Client: This site on 6-pyruvoyl tetrahydropterin synthase from Candidatus Altarchaeales is crowded with aspartates and lysines. How does an antibody displace water from such a surface and still give the charges suitable partners?

The target sequence is: MHYVEILSDFSTSHFLESEYIHGHNFKINAKFYGNLDKGGMLIDFYKAKDALDKICAQFDHKVMLPLSAENGKDNATTATNKISVQEKNYEISNDDIVFIPIRATTAEYVAEHITNQLKEKFKTQNLKISVELEENYDSSATFFE

The starting antibody Fv is: VH: QVQLQESGPGLVKPSETLSLTCTVSGFSISSGIWHWVRQAPGKGLEWLGVIFSNGRTKYNTPFTSRLTISVDTSKNQFSLKLSSVTAADTAVYYCARENNAPFDHWGQGTLVTVSS VL: EIVLTQSPDFQSVTPKEKVTITCRASQSVSKELHWYQQKPDQSPKLLIKHASTLLSGIPSRFSGSGSGTDFTLTINSLEAEDAATYYCQQTFEVKVTFGQGTKLEIK

Folding the sequences together gives this model.
């Protein structure tokens, strides 16, 4: 069994539980495991890099929020989302936010979410995928399928 | 709030280079994914290419040898250059922002005519 | 390349009637299929994203459904202002493609 490793990165901000807003420069490592084809290739490197870069661009220069934090559809004319953490209030333009269908914007949940997006993109190729997010130079979270 | 506006010459001679600029206001170009799309008179939409926030580009297959998309972050603009144009390149050219996959903001479009 | 084929190419319809437009993809695009409305001399306007999610500000008479290869845009009670050309778009691959368009006219 062989694997291909694709690297990318993004810079993002988030709120976790009762913490104030803070940011990370994430490095992302996606590994694709499987068998070689007739030409000796596991996966098209350019297609894998394209998919990963597109996913990373969704988060880059954004504030990540759980989808549950989005204002309702009946507030669709509101250009901002309001967030209160302890004594601080934030009002953030919706264009600067990425809403993610996860319970919290932890590195673990984000890694799992990205893995699921890659699995959908490559589901016909019978690959196993693992995603590692390094949120700082001394810590990371990995999701294995 | 987010607005895109195409600008450039409306008339280009055959064999020359078509050059357009999209000016983005209300949003940082560094934070987005930016596309060019064209529409020949009476025809459908044709995707030309994309530039990502990291500067990487991808072009539609027929245009890979003629098309360049670039970004100027200091002006909050991205640009299209299409070389060696013919009458077949006559179209309305749109710039667009990708947001979570679909294109949620489009420029007004600019007609470029290729004629002697 | 993922080819999107819309049906019908043209349709002349009476106000208040239900209109159905289909989009068929040459391979699965999961739910990465979006619908646009384009009126004459205007840029396209996003109506529905990810097959079925209606954009804010779009009338509730518009709806979308489907997954994989077969997708439908429905206008439940057609209004005169809905006369336009409608396009489907896939973003499953980075190389984006559009359907050929469906033109709706009011009788």

Consultant: It needs complementary charges and hydrogen bonds in the right places. Every structure and change in binding discussed here is predicted, not measured. H: and L: mark the binder's heavy and light chains, and residues without a prefix are the target's. Numbering runs sequentially along each chain.

Client: May I ask whether K to E at position L:95 is bad news for binding?

Consultant: No, the prediction is good news, and the mutation is carried forward. Neither residue at this CDR-L3 position holds a steady target contact, so the benefit may be indirect. Elsewhere, H:S31 trades packing on H61 for backbone-mediated hydrogen bonds with H61 and K62, the H:S30 backbone bonds to H61, and H:D104 no longer sits near the like-charged D95.

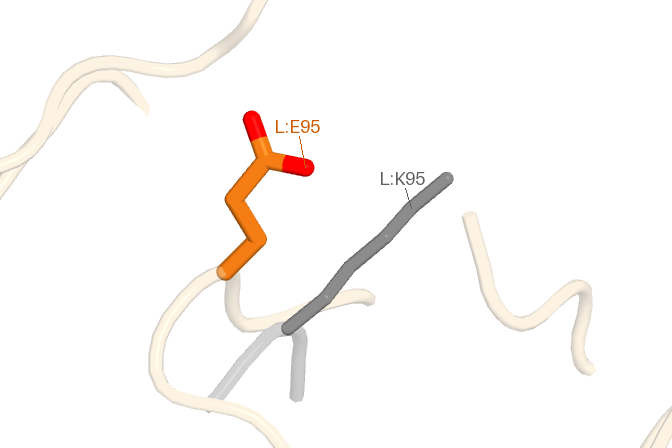
K to E at position L:95 is shown with the old side chain gray and the new one orange; target residues, blue in close-ups, are too distant to appear here. These views use one predicted model apiece and draw its polar contacts as dashes; only those that persist from model to model count as bonds in the text.

Client: Is E to F at position H:98 an improvement over the best design so far?

Consultant: No, it's predicted to be a large step backward. H:E98 in CDR-H3 forms a salt bridge with K54, which phenylalanine cannot do. That is a likely cause, although the variant cannot be placed reliably on the target.

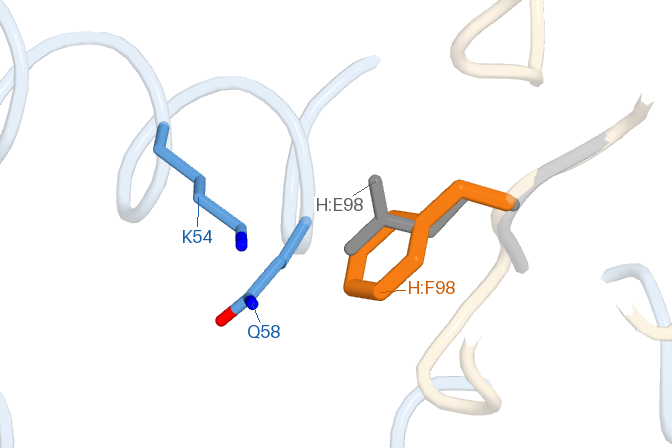
E to F at position H:98 is laid onto the earlier design's pose, beside K54 and Q58.

Client: Would N to S at position H:99 be a step backward?

Consultant: Yes, predicted binding worsens. This CDR-H3 asparagine hydrogen-bonds to K62 and the backbone of D95. Serine keeps neither bond, probably because it is too short, and the backbone bond from L:T91 to K54 also goes.

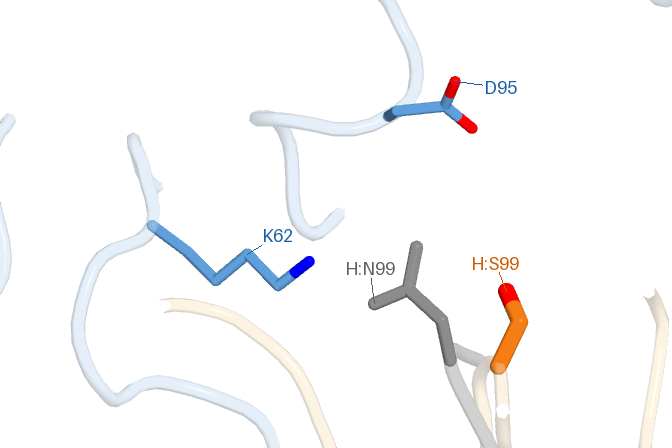
N to S at position H:99 is shown with K62 and D95.

Client: True or false: F to Y at position L:92 makes this a weaker binder.

Consultant: True, it is computed to be weaker. Both rings pack against K121 from CDR-L3, and tyrosine even adds a hydrogen bond to that residue's backbone. However, H:S31 loses its bonds with H61 and K62, and H:F52 leaves A57, which may outweigh the local gain.

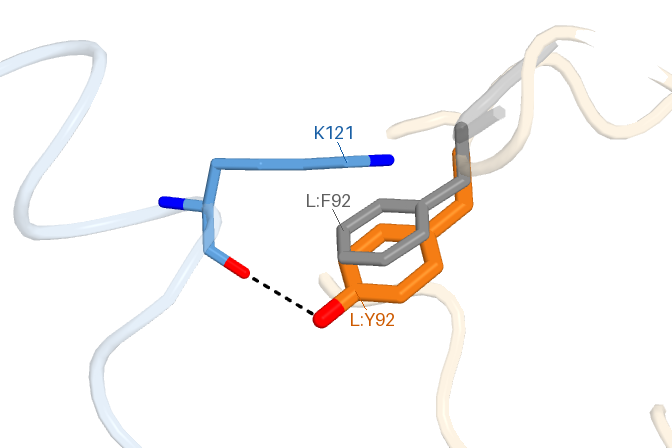
F to Y at position L:92 is shown with K121.

Client: If E to S at position L:93 were adopted, would it be worth keeping?

Consultant: No, modelled binding declines. L:E93 in CDR-L3 makes a salt bridge with K47, whereas the short, neutral serine only grazes K54. Losing the charge pair plausibly matters, as may the loss of the H:S31 hydrogen bonds and of H:F52 packing on K54.

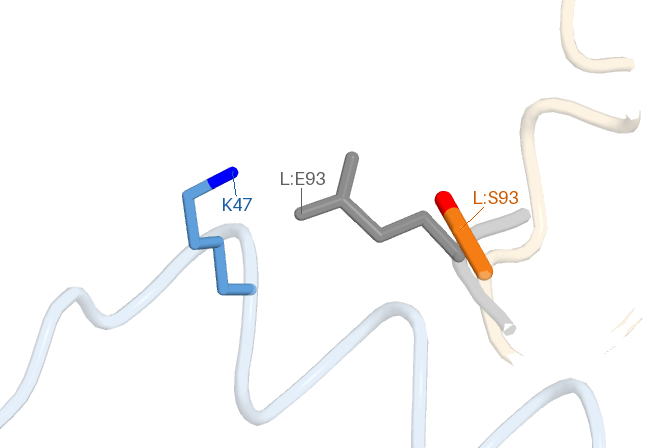
E to S at position L:93 is shown with K47.

Client: Tag F to D at position H:27 as better, worse or a tie.

Consultant: Worse, by prediction. The CDR-H1 ring rests against D95, while aspartate puts a negative charge near D96, where repulsion is likely. The hydrogen bonds from H:S30 and H:S31 to the target disappear too.

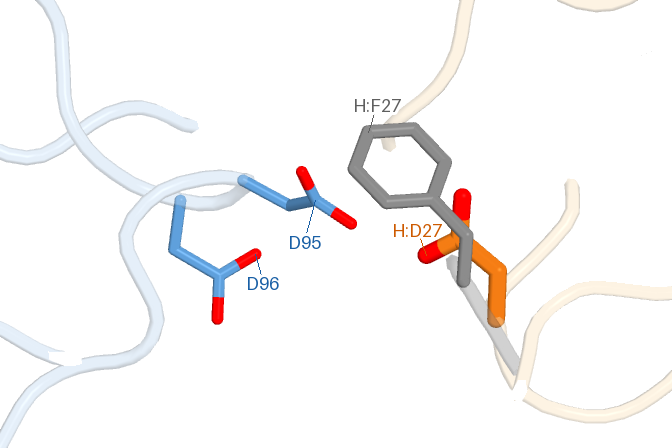
F to D at position H:27 is shown with D95 and D96.

Client: Is S to H at position H:53 bad news for binding?

Consultant: No, it's good news for predicted binding, and it joins L:E95 in the best design so far. The CDR-H2 serine hydrogen-bonds to D60. Histidine instead reaches the backbone of D9 and packs against D53, C56, A57 and D60, while H:N54 gains a bond to D53. The ring seems to fill space that serine leaves empty while remaining polar enough for these surroundings.

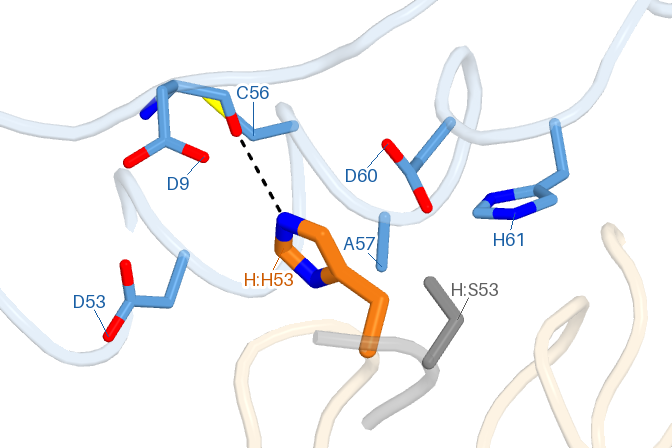
S to H at position H:53 is shown with D9, D53, C56, A57, D60 and H61.

Client: Is R to K at position H:97 an improvement over that design?

Consultant: No, it's a large computed step backward. Arginine at the base of CDR-H3 forms a salt bridge with D95. Lysine keeps the charge but finds no lasting partner, and hydrogen bonds to H61 and K62 are lost elsewhere. This suggests that arginine's reach and forked tip matter.

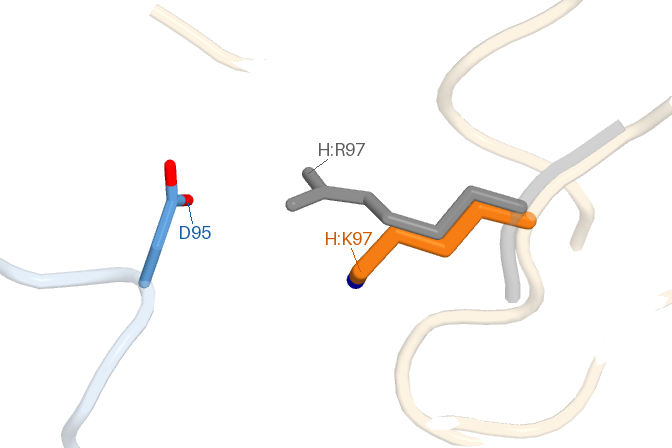
R to K at position H:97 is shown with D95.

Client: Would R to Y at position H:56 be a step backward?

Consultant: Yes, modelled binding worsens sharply. This CDR-H2 arginine lies against K49 and D50 and forms salt bridges with D50 and D53. The variant's pose is uncertain, but neutral tyrosine presumably cannot satisfy those acids as well.

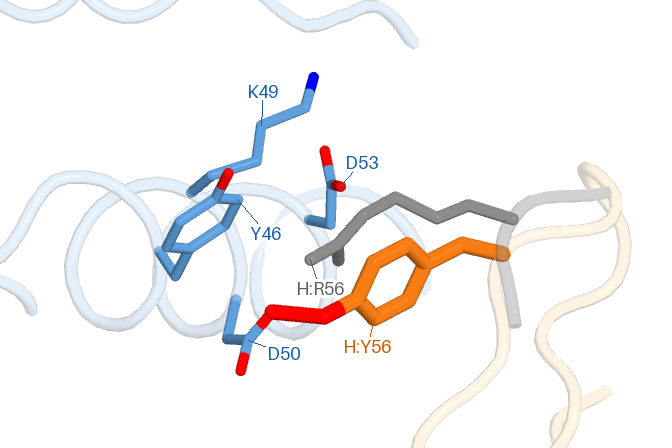
R to Y at position H:56 is shown with Y46, K49, D50 and D53.

Client: True or false: F to L at position H:103 weakens binding.

Consultant: True, it is expected to become much weaker. Neither side chain steadily touches the target, yet H:S31 and H:N99 lose their bonds to K62, and H:K58 stops packing on D50. The phenylalanine may support the shape of CDR-H3 from within.

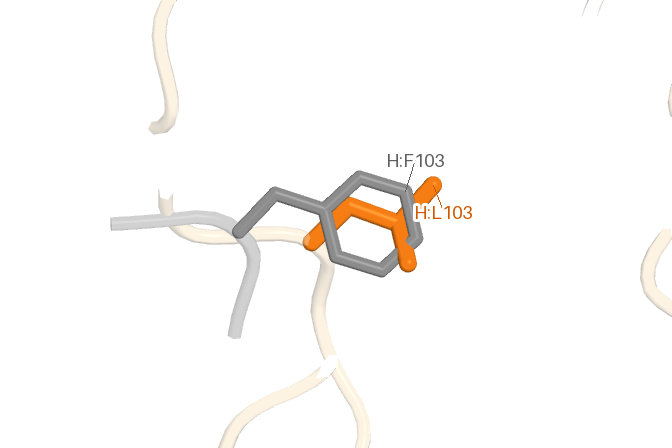
F to L at position H:103 is shown with no target residue close enough to draw.

Client: Would E to W at position H:98 be worth keeping?

Consultant: No, predicted binding declines steeply. As with phenylalanine, no trustworthy pose emerges. Both mutations remove the acid that pairs with K54 and add bulk, so either effect could be responsible.

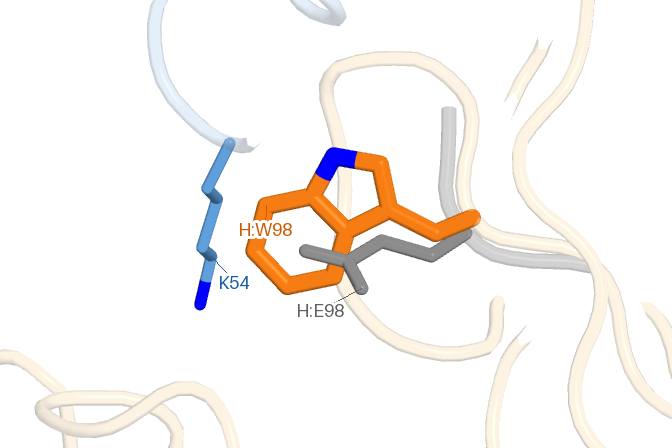
E to W at position H:98 is laid onto the earlier design's pose, beside K54.

Client: Better, worse or tie for S to E at position H:31?

Consultant: Far worse in the prediction. This CDR-H1 serine sits against H61 and hydrogen-bonds to K62. Glutamate might be repelled by nearby acids such as D60, but the variant's placement is too uncertain to tell.

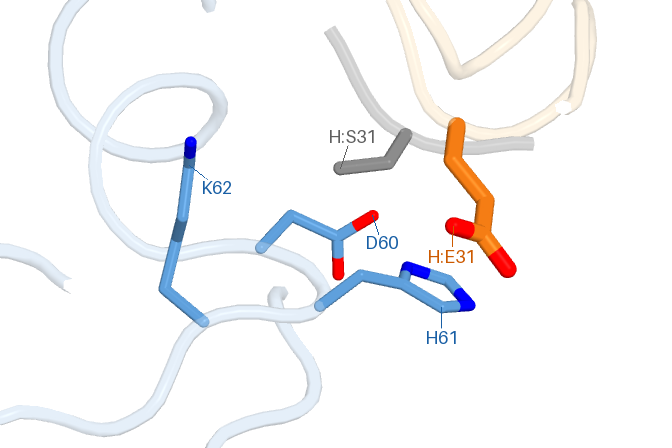
S to E at position H:31 is shown with D60, H61 and K62.

Client: And is S to I at position H:31 bad news?

Consultant: No, neither good nor bad as computed, so serine stays. Isoleucine gives up the hydrogen bond but packs against both H61 and K62. H:N100 gains a bond to K62, while H:S30 loses its bond to H61 and H:I33 leaves A57. The exchanges appear to cancel, so size alone probably doesn't explain the glutamate result.

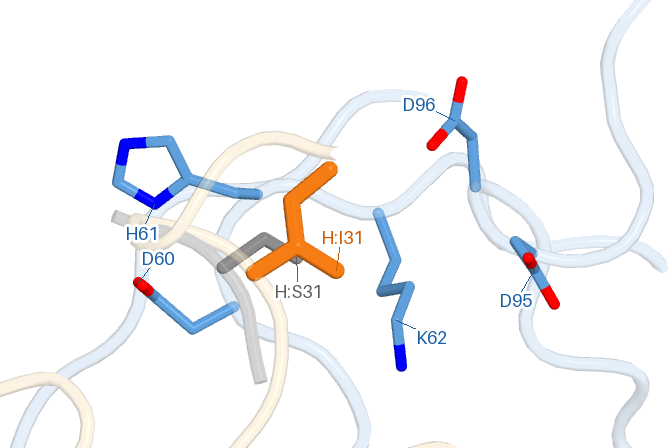
S to I at position H:31 is shown with D60, H61, K62, D95 and D96.

Client: Is H to Y at position H:53 an improvement over the best design so far?

Consultant: No, it's a predicted step backward. Tyrosine keeps the bond to the D9 backbone and most of the packing, but loses contact with D53. H:S30 also lets go of H61, and H:S31 loses its bond to K62. Perhaps the larger ring shifts the neighbouring loop.

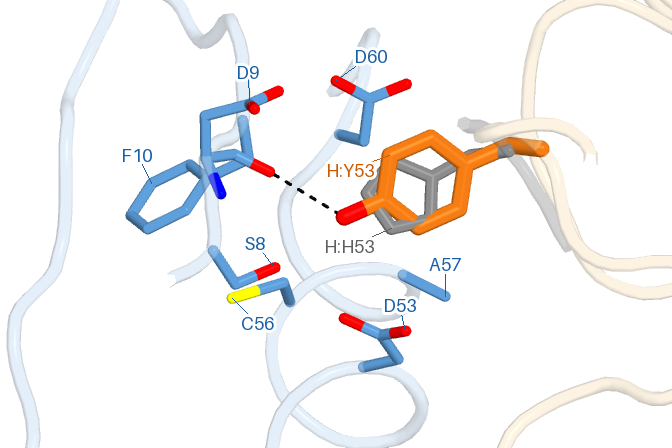
H to Y at position H:53 is shown with target residues including D9, D53, C56, A57 and D60.

Client: Would E to K at position L:32 be a step backward?

Consultant: Yes, computed binding worsens greatly. This CDR-L1 glutamate has no steady target partner, and the variant has no dependable pose, so contacts don't explain the result. An unfavourable response to the target's lysines is one possibility.

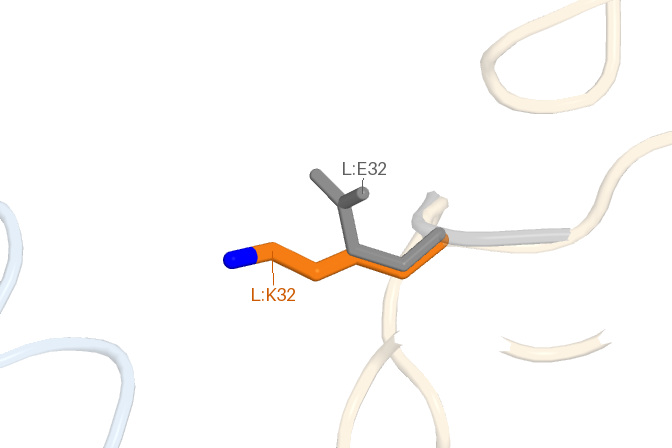
E to K at position L:32 is laid onto the earlier design's pose, with no target residue close enough to draw.

Client: True or false: N to H at position H:100 makes this a weaker binder.

Consultant: True, much weaker as modelled. The CDR-H3 asparagine packs against Q58 and hydrogen-bonds to its backbone. Histidine keeps only the packing, while H:N99 loses its bonds to K62 and D95, and H:S31 its bond to K62. The ring probably disturbs a closely fitted polar network.

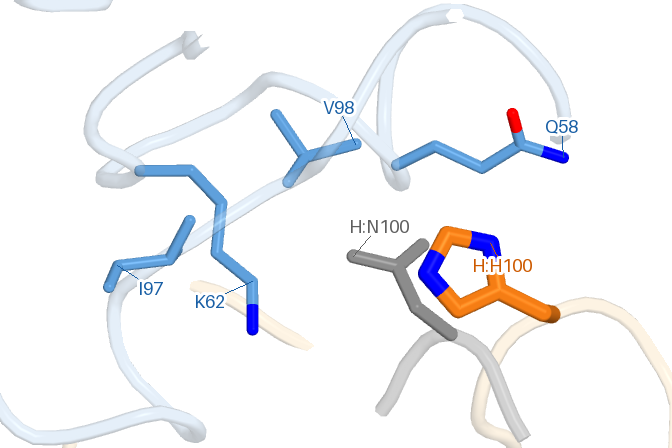
N to H at position H:100 is shown with Q58, K62, I97 and V98.

Client: Which design is best overall?

Consultant: The one combining K to E at position L:95 with S to H at position H:53. Its predicted binding is far better than the starting design's, with moderate confidence in the modelled interface.

Its sequence is: VH: QVQLQESGPGLVKPSETLSLTCTVSGFSISSGIWHWVRQAPGKGLEWLGVIFHNGRTKYNTPFTSRLTISVDTSKNQFSLKLSSVTAADTAVYYCARENNAPFDHWGQGTLVTVSS VL: EIVLTQSPDFQSVTPKEKVTITCRASQSVSKELHWYQQKPDQSPKLLIKHASTLLSGIPSRFSGSGSGTDFTLTINSLEAEDAATYYCQQTFEVEVTFGQGTKLEIK

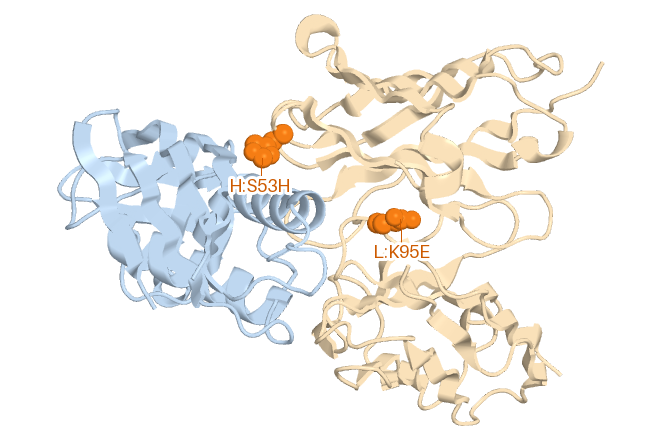
The whole final complex is shown with the target pale blue, the binder pale orange and the side chains that differ from the start as orange spheres.

Client: So what does this target want from a binder?

Consultant: The predictions favour charges matched locally: arginine at H:56 for D50 and D53, arginine at H:97 for D95, and glutamates at H:98 and L:93 for K54 and K47 respectively. They also favour hydrogen-bonding asparagines at H:99 and H:100, a compact polar ring at H:53, and phenylalanines for packing at H:27 and L:92. H:31 accepts serine or isoleucine. Away from direct contact, they prefer phenylalanine at H:103 and glutamates at L:32 and L:95.

They argue against acids at H:27 or H:31, and against replacing the salt bridges at H:56 or H:98 with aromatic rings. Even conservative swaps, such as lysine for arginine or tyrosine for phenylalanine, can cost predicted binding here.